# Shaping a nanobody against Spiroplasma glucosamine-6-phosphate deaminase

A protein surface that mixes hydrocarbon side chains with amides, acids and exposed backbone poses a double problem: a binder must cover the oily parts while giving new partners to the polar groups it takes out of water. Here a nanobody faces such a surface on glucosamine-6-phosphate deaminase from Spiroplasma.

Target sequence: MTTFNLDEYVGLEPTHLQSYRYFMNEKLFDHLNIDKNHTYVPLGTGDYVAGAKEYDALIAKAGGIDLQLLGVGTNGHVGFNEPLADFNSLTGVVDLVETTIQANARFFASANEVPKQAVSMGIKSILNAKKIILIANGSNKAQAIKQLVEGEINNLWPCTALQMHQDVTVVVDKTAAGLLQSHGININ

Starting nanobody: EVQLVESGGGVVQPGGSLRLSCAASGFTVGDHNMYWYRQAAGIERELIAAIYSDGSTAYVDSVKGRFTISRDNSENTMYLQMNSLRAEDTGLYYCATLLLNSRRGYVLYWGQGTLVTVSS

Predicted structure:
């Protein structure tokens, strides 16, 4: 089994307790009979700009992503593709929004340690997956889900880029669907 | 049951026109965002036009000004008027919409497609 994570923070070595590589090894990979040489997380240190470009090539060499699982932010972001994201973007370095930096601050000893950037799969990298499943729970997601399902394609709500994909499934609970208006939909 | 049935494809000369239809059943066209996709040989399906439930429309640059998406809610049918057709418009044309499936959440529903061939 081969896995590709969406992102990693810039400035965190793979051994850092707050890196996605460490988290995935600690919480999942170390507990599976899996070849960790086939588990991929974007590189956040060293030449991470070149590493970001190589990440898309690595995905392509593996035959692409068959299933991309996504969450969504309250502002409609997917991965670290924040409002105004370029829908043609590939994997690259992005600046974190202030709300993300503030939310992360509680996990670091000092403000200097809080990442300000990430390497993230871009919108086009995400859209290259064969199938996409987006999952959202809670009323704080309701506006983003309304934009995704009922709104226009608009990079102010990056999740609306999923309207361009040929095989998308959106799974929501009742409260995340709370602003959807059309079709007599019964959400149980 | 949800069904989408495309029609109106055919062979046309460059510069010509065609009007595609997407007859829908099992849901109301006017209540949903509706899409036209195009698939050329060897390429993934690409979105080319959308009509939103509020009636607003969007187009990719390659068809803007030449194609017009519209709907007739009394016929439960969406249309694509294609003018000034070019050889690169050749492909299989699909209509689609995102609907709630009771077992899978919101998923895309597709028609079978209608073939447009622009030949010199």
């Amino acid at each position: 089994m081969t896995t590709f994570n969406l992102d990693e923070y810039v400035g965190l070595e793979p051994t850092h307790l707050q890196s996605y590589r460490y988290f995935m090894n600690e919480k999942l990979f170390d507990h599976l009979n899996i070849d960790k040489n086939h588990t991929y997380v974007p590189l956040g240190t060293g030449d991470y700009v070149a590493g970001a470009k190589e990440y898309d090539a690595l995905i392509a060499k593996a035959g692409g992503i068959d299933l991309q699982l996504l969450g969504v932010g309250t502002n409609g972001h997917v991965g670290f593709n924040e409002p105004l994201a370029d829908f043609n973007s590939l994997t690259g370095v992005v600046d974190l929004v202030e709300t993300t930096i503030q939310a992360n601050a509680r996990f670091f000893a000092s403000a200097n340690e809080v990442p300000k950037q990430a390497v993230s799969m871009g919108i086009k990298s995400i859209l290259n997956a064969k199938k996409i499943i987006l999952i959202a729970n809670g009323s704080n997601k309701a506006q983003a889900i309304k934009q995704l399902v009922e709104g226009e394609i608009n990079n102010l709500w990056p999740c609306t880029a999923l309207q361009m994909h040929q095989d998308v499934t959106v799974v929501v609970d009742k409260t995340a669907a709370g602003l959807l208006q059309s079709h007599g939909i019964n959400i149980n | 049951e949800v069904q989408l049935v495309e029609s109106g494809g055919g062979v046309v000369q460059p510069g010509g026109s065609l009007r595609l239809s997407c007859a829908a059943s099992g849901f109301t066209v006017g209540d949903h965002n509706m899409y036209w996709y195009r698939q050329a040989a060897g390429i993934e399906r690409e979105l080319i036009a959308a009509i939103y439930s509020d009636g607003s429309t969007a187009y990719v640059d390659s068809v803007k000004g030449r194609f017009t998406i519209s709907r007739d809610n009394s016929e439960n049918t969406m249309y694509l008027q294609m003018n000034s057709l070019r050889a690169e418009d050749t492909g299989l044309y699909y209509c689609a919409t995102l609907l709630l499936n009771s077992r899978r959440g919101y998923v895309l529903y597709w028609g079978q497609g209608t073939l447009v061939t622009v030949s010199s």

All structures and effects on binding described here come from computation, and none is measured. Residues are numbered sequentially along each chain, without an antibody numbering scheme. Each round makes one replacement in the reference, the best design so far, and is judged against it.

## The binding loops CDR1 and CDR3

Q: The starting nanobody has no reliably modelled position on the target, so its contacts are unknown. What does L to K at position 98, in CDR3, do?

A: It is predicted to be harmful, and the start remains the reference. The variant cannot be placed reliably either, so no contact explains the loss.

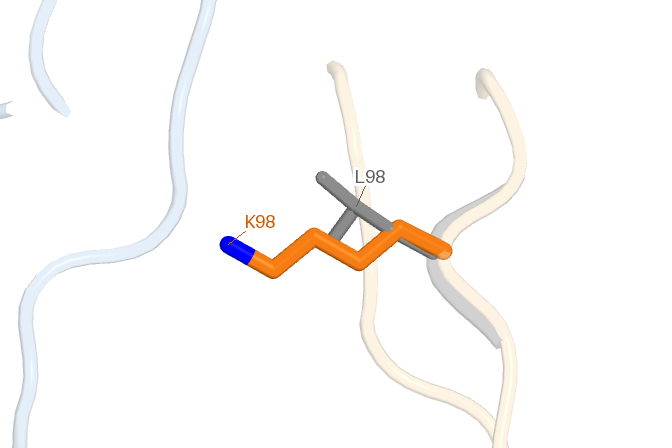
L to K at position 98, with the old binder laid onto the new pose, the old side chain gray and the new one orange; target residues, blue in close-ups, are too distant to be drawn here. Dashes in these pictures mark polar contacts in a single prediction; a bond that most other predictions lack is treated as absent in the text.

Q: What about H to S at position 32, a CDR1 residue with no known partner?

A: This variant is predicted to bind worse and is dropped. Serine is much smaller than histidine, but with the pose still uncertain, the cause stays open.

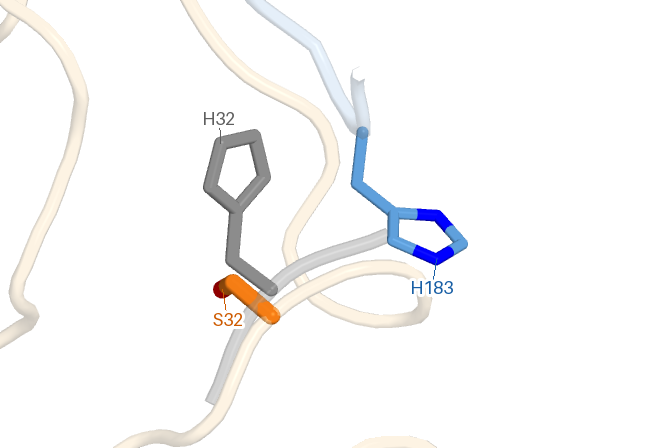
H to S at position 32, with target H183.

Q: Binder Y35, also in CDR1, has no assignable contacts either. How does Y to R at position 35 fare?

A: The result is a predicted loss, so tyrosine stays. No dependable pose emerges, though a flexible, charged chain may be a poor substitute for a neutral ring.

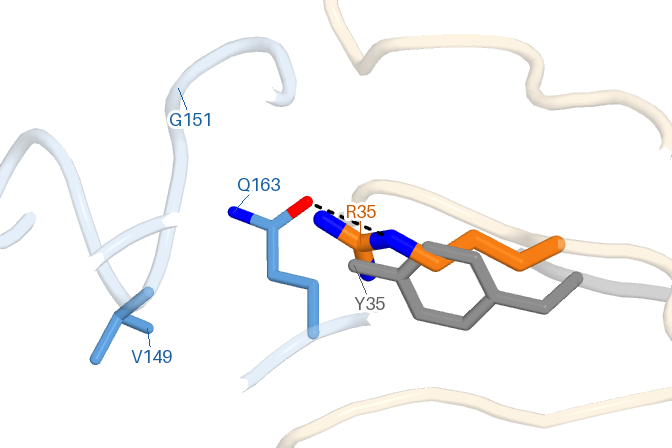
Y to R at position 35, with target V149, G151 and Q163.

Q: In CDR3, what follows from L to Y at position 100, where the leucine's partners are likewise unknown?

A: A predicted gain follows, and this variant becomes the reference. The complex now has a credible pose, with binder Y100 resting against target H183. A flat aromatic ring probably meets that histidine better than a branched aliphatic chain does.

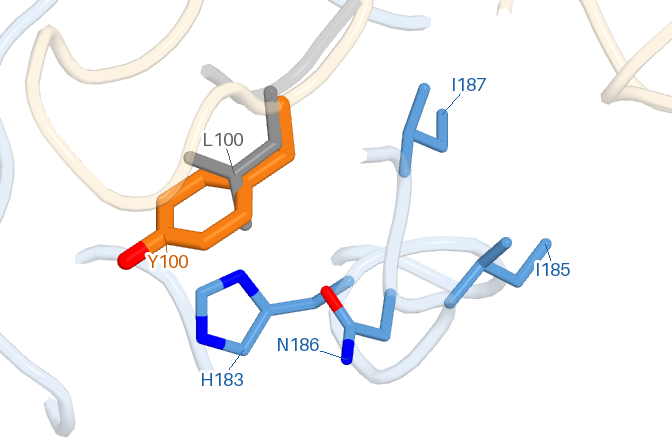
L to Y at position 100, with target H183, I185, N186 and I187.

Q: In this reference, binder Y35 lies against target Q163 and hydrogen-bonds to it. What is the effect of Y to L at position 35?

A: The predicted loss is large, the pose becomes uncertain, and tyrosine is kept. Leucine's side chain cannot hydrogen-bond. Since arginine can and also loses, the position seems to favor a polar tip held on a rigid ring.

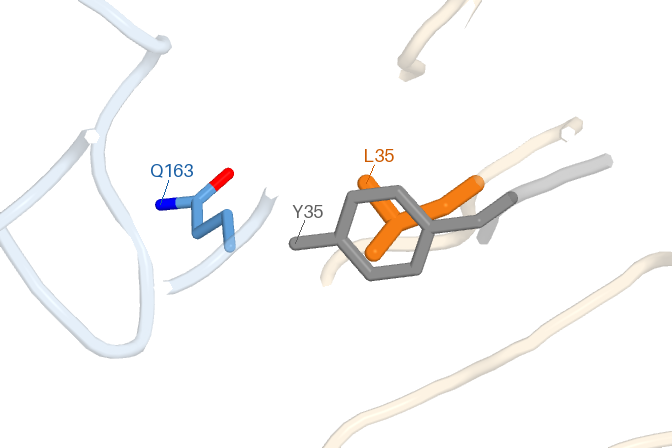
Y to L at position 35, with target Q163.

## The target's polar loops

Q: Binder Y52, in CDR2, covers target G151 and E152 and hydrogen-bonds to the backbone of target I153. What happens with Y to W at position 52?

A: The variant is predicted to bind far worse and is set aside. It has no dependable pose. Tryptophan is aromatic but bulkier and lacks the hydroxyl, so it probably cannot make the same backbone bond.

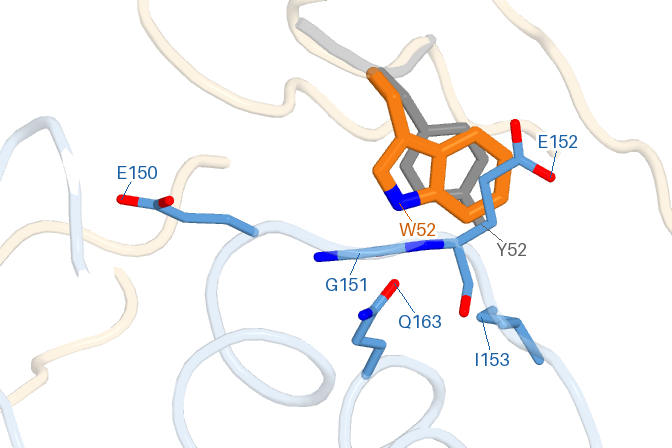
Y to W at position 52, laid onto the earlier design's pose, with target G151, E152 and I153.

Q: Starting from those same tyrosine contacts, how does Y to N at position 52 compare?

A: It also brings a large predicted loss and leaves the placement unresolved. Asparagine can hydrogen-bond, but is likely too short to cover the loop and reach its backbone.

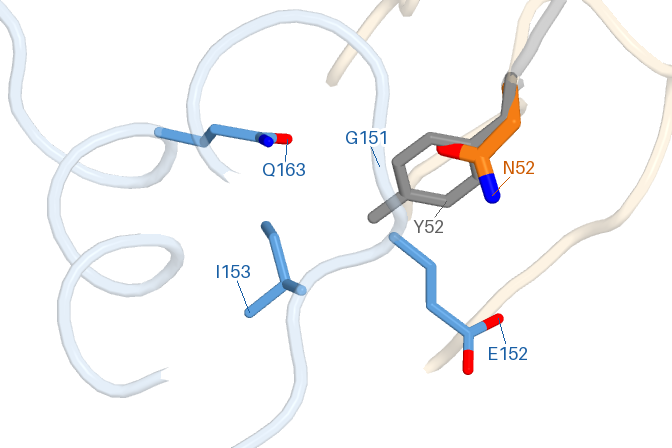
Y to N at position 52, with target G151, E152 and I153.

Q: Binder L108, in CDR3, leans on target Q166. What does L to I at position 108 change?

A: It is predicted to be very harmful, so leucine stays. The variant has no trustworthy pose to explain why. Isoleucine is the same size but branches closer to the backbone, which may disturb the local fit.

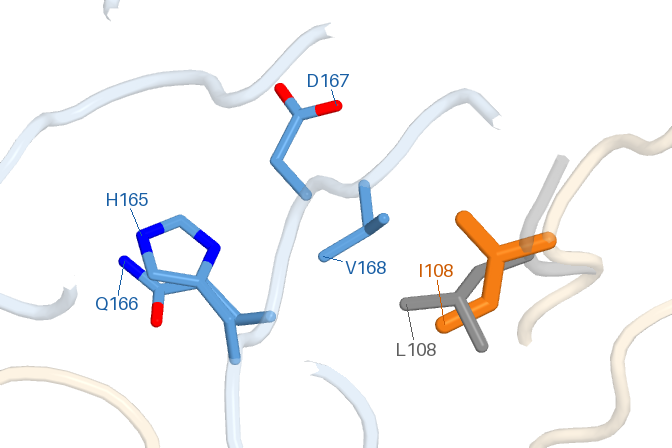
L to I at position 108, laid onto the earlier design's pose, with target H165, Q166, D167 and V168.

Q: What about Y to K at position 52, which puts a positive charge where the ring meets target G151, I153 and the acidic E152?

A: Predicted binding is far worse, and the pose is unreliable. Any attraction to the acid apparently fails to make up for the ring and hydroxyl. Tyrosine stays, having outranked aromatic, polar and charged alternatives.

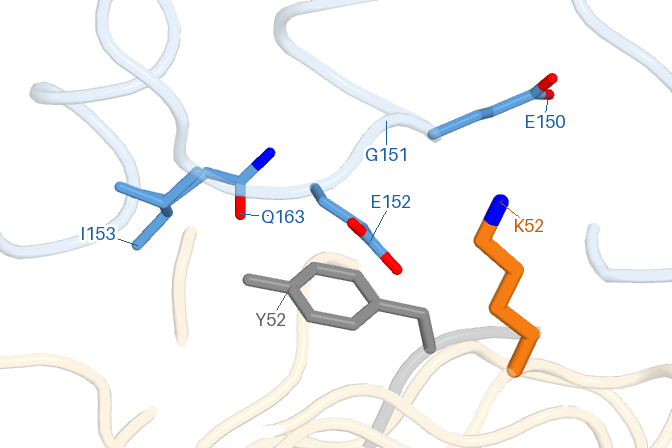
Y to K at position 52, with target E150, G151, E152 and I153.

Q: Binder S56, in CDR2, hydrogen-bonds to target E152. How does S to H at position 56 turn out?

A: A large predicted loss leaves serine in place. The variant cannot be positioned with confidence. A small hydroxyl may fit beside the carboxylate where an imidazole ring would crowd it.

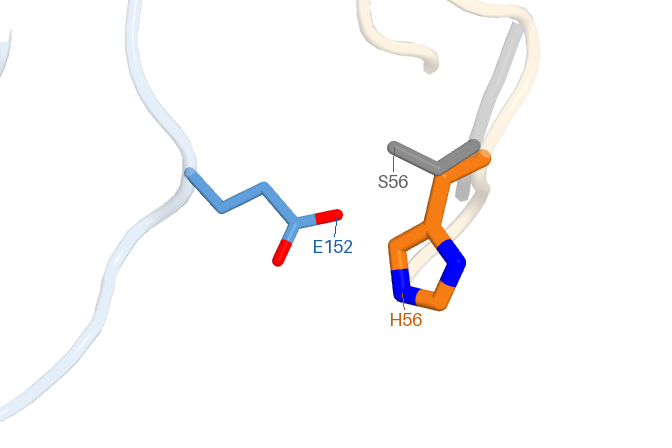
S to H at position 56, with target E152.

## CDR3 around target H183

Q: Binder Y106 nestles against target V149, V172 and L180, hydrogen-bonds to target H183, and pairs backbone to backbone with target V170. What comes of Y to V at position 106?

A: The replacement is predicted to be harmful and is not kept. The pose turns doubtful. Valine is hydrophobic, but probably cannot span this patch, and it has no hydroxyl for the histidine.

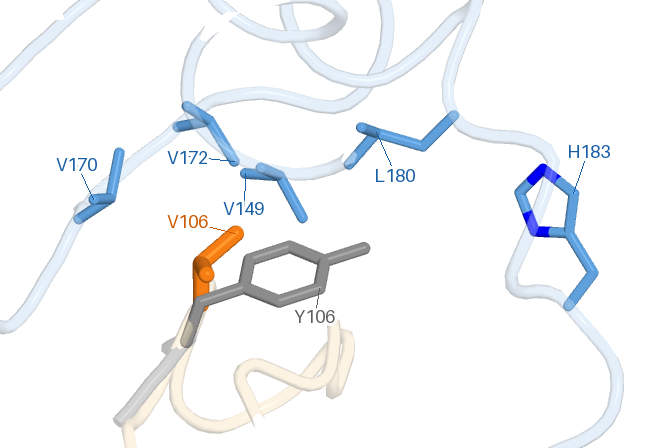
Y to V at position 106, with target V149, V170, V172, L180 and H183.

Q: Binder Y100 rests on target H183. What happens when Y to F at position 100 removes its hydroxyl?

A: The change is predicted to be harmless but no better, so the reference keeps tyrosine. Phenylalanine rests on the same histidine, suggesting that the ring matters here and the hydroxyl adds little.

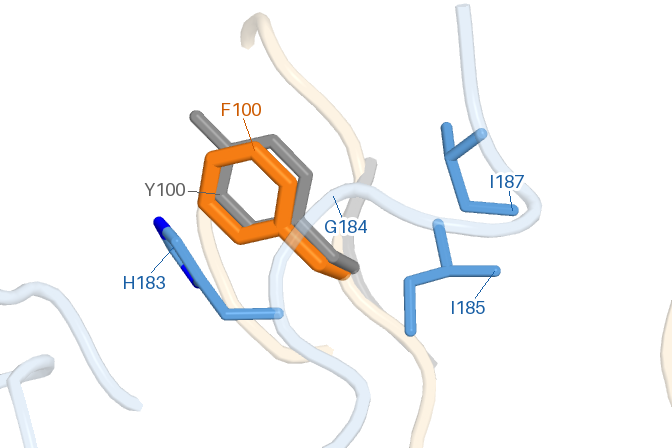
Y to F at position 100, with target H183, G184, I185 and I187.

Q: How does Y to N at position 106 fare, given the tyrosine's hydrophobic neighbors and its bonds to target V170 and H183?

A: It is predicted to bind far worse and is discarded. No reliable pose remains. The loss exceeds valine's, plausibly because asparagine gives up hydrophobic character as well as reach.

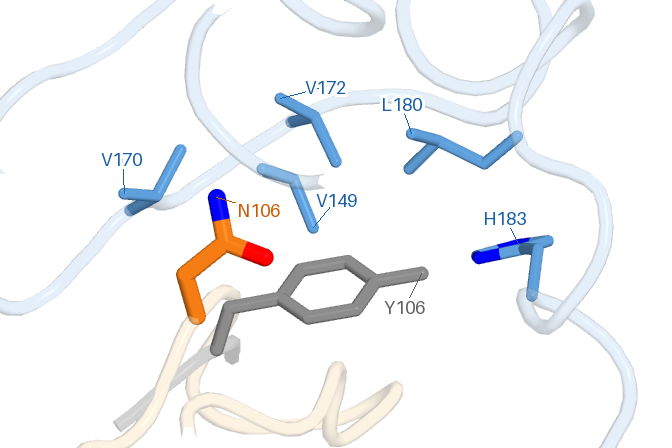
Y to N at position 106, laid onto the earlier design's pose, with target V149, V170, V172, L180 and H183.

## The CDR2 side of the interface

Q: Binder S53 has no consistent partner on the target. What does S to R at position 53 do?

A: It is predicted to be helpful and joins Y100 in the reference. The arginine lies along target E150 and Q181 and hydrogen-bonds to the latter. Its length seems to bridge a gap that serine cannot, outweighing any repulsion from nearby target K146.

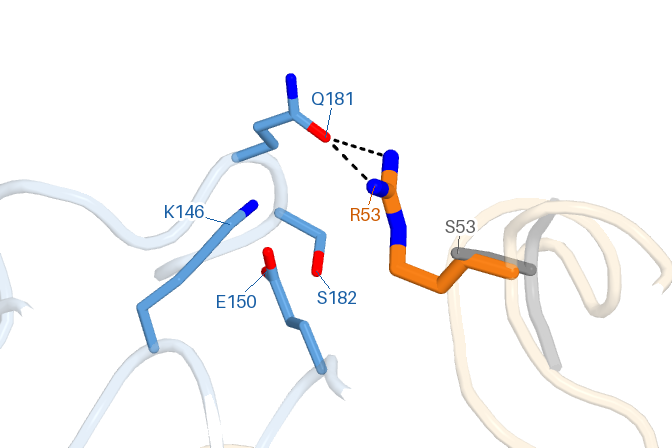
S to R at position 53, with target K146, E150, Q181 and S182.

Q: Binder A58 also makes no lasting target contact. What is the result of A to Q at position 58?

A: The variant is predicted to bind better and becomes the reference. Glutamine hydrogen-bonds to the backbone of target I153, which binder Y52 also engages. The added reach and amide probably secure that loop further.

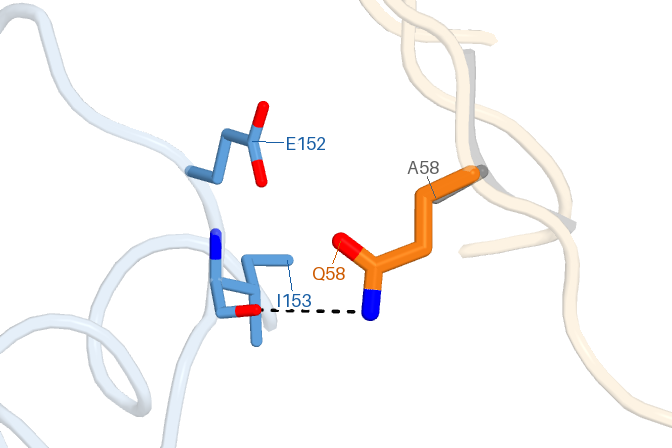
A to Q at position 58, with target E152 and I153.

## CDR3 and the target's tail and loops

Q: Binder L99 sits against target I187, near the chain's end. What follows from L to F at position 99?

A: The predicted loss is large, and leucine is retained. Phenylalanine only grazes target I185, and binder Y100 leaves target H183. Binder R53 trades its contacts with target Q181 and S182 for a salt bridge to target E150, close to the positive target K146. The larger ring appears to shift the interface well beyond its own position.

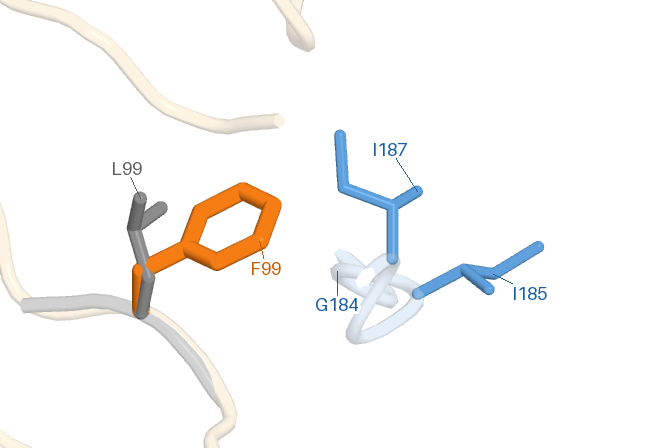
L to F at position 99, with target G184, I185 and I187.

Q: Binder L108 now touches target Q166 and V168. What about L to F at position 108?

A: Predicted binding is about the same, and the reference stands. Phenylalanine settles on target Q163. Binder Y37 and the backbone of binder R45 gain contacts with target Q166, binder N33 bonds to the backbone of target E150, and binder R53 loses its bond to target S182. These shifts may cancel out, and isoleucine's loss looks more like a matter of branching than size.

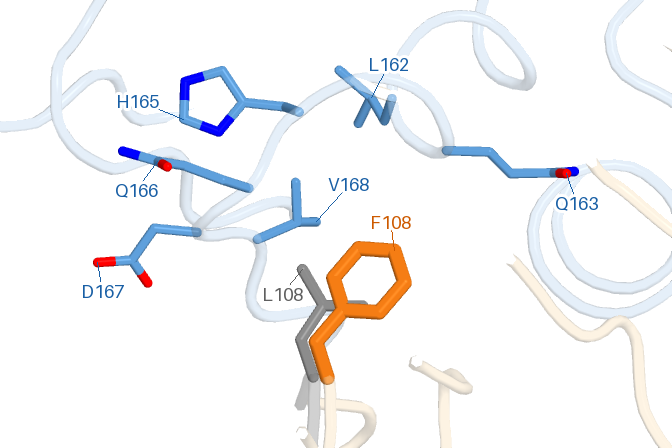
L to F at position 108, with target Q163, Q166 and V168.

Q: Binder S102 has no regular contact with the target. How does S to F at position 102 fare?

A: It is predicted to be neutral and is not adopted. Phenylalanine finds no steady partner either, so its extra surface presumably goes unused.

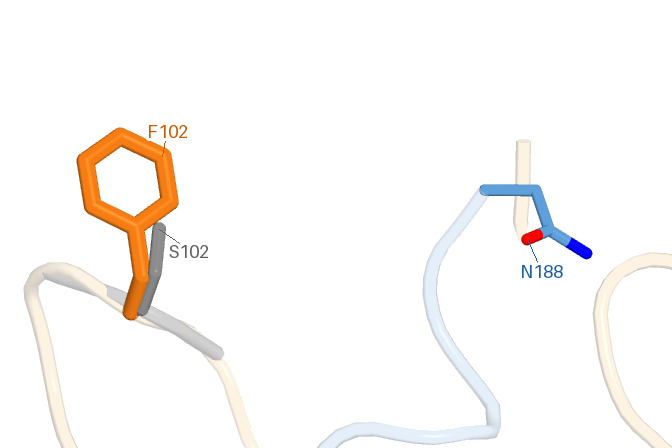
S to F at position 102, with target N188.

## The whole interface

The best design carries L to Y at position 100, S to R at position 53 and A to Q at position 58. It is predicted to bind far better than the start, with a confidently modelled interface.

Final nanobody: EVQLVESGGGVVQPGGSLRLSCAASGFTVGDHNMYWYRQAAGIERELIAAIYRDGSTQYVDSVKGRFTISRDNSENTMYLQMNSLRAEDTGLYYCATLLYNSRRGYVLYWGQGTLVTVSS

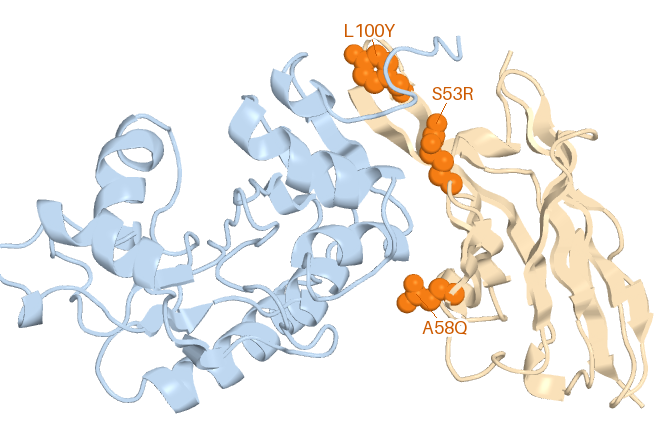
The final complex, with the target pale blue, the binder pale orange and the side chains that differ from the start as orange spheres.

In CDR3, the predictions favor hydrophobic side chains of particular shapes: tyrosine at 106 across target V149, V172 and L180, an aromatic ring at 100 against target H183, and leucine at 99 against target I187. Position 108 accepts leucine or phenylalanine.

Along the polar surface, they favor hydrogen-bonding groups with suitable reach: tyrosine at 35 for target Q163, tyrosine at 52 and glutamine at 58 for the backbone of target I153, a small serine at 56 for target E152, and a long arginine at 53 for target Q181 and S182.

They argue against giving up the tyrosines at 35, 52 and 106, putting rings at 56 or 99, placing lysine at 98, or branching next to the backbone at 108.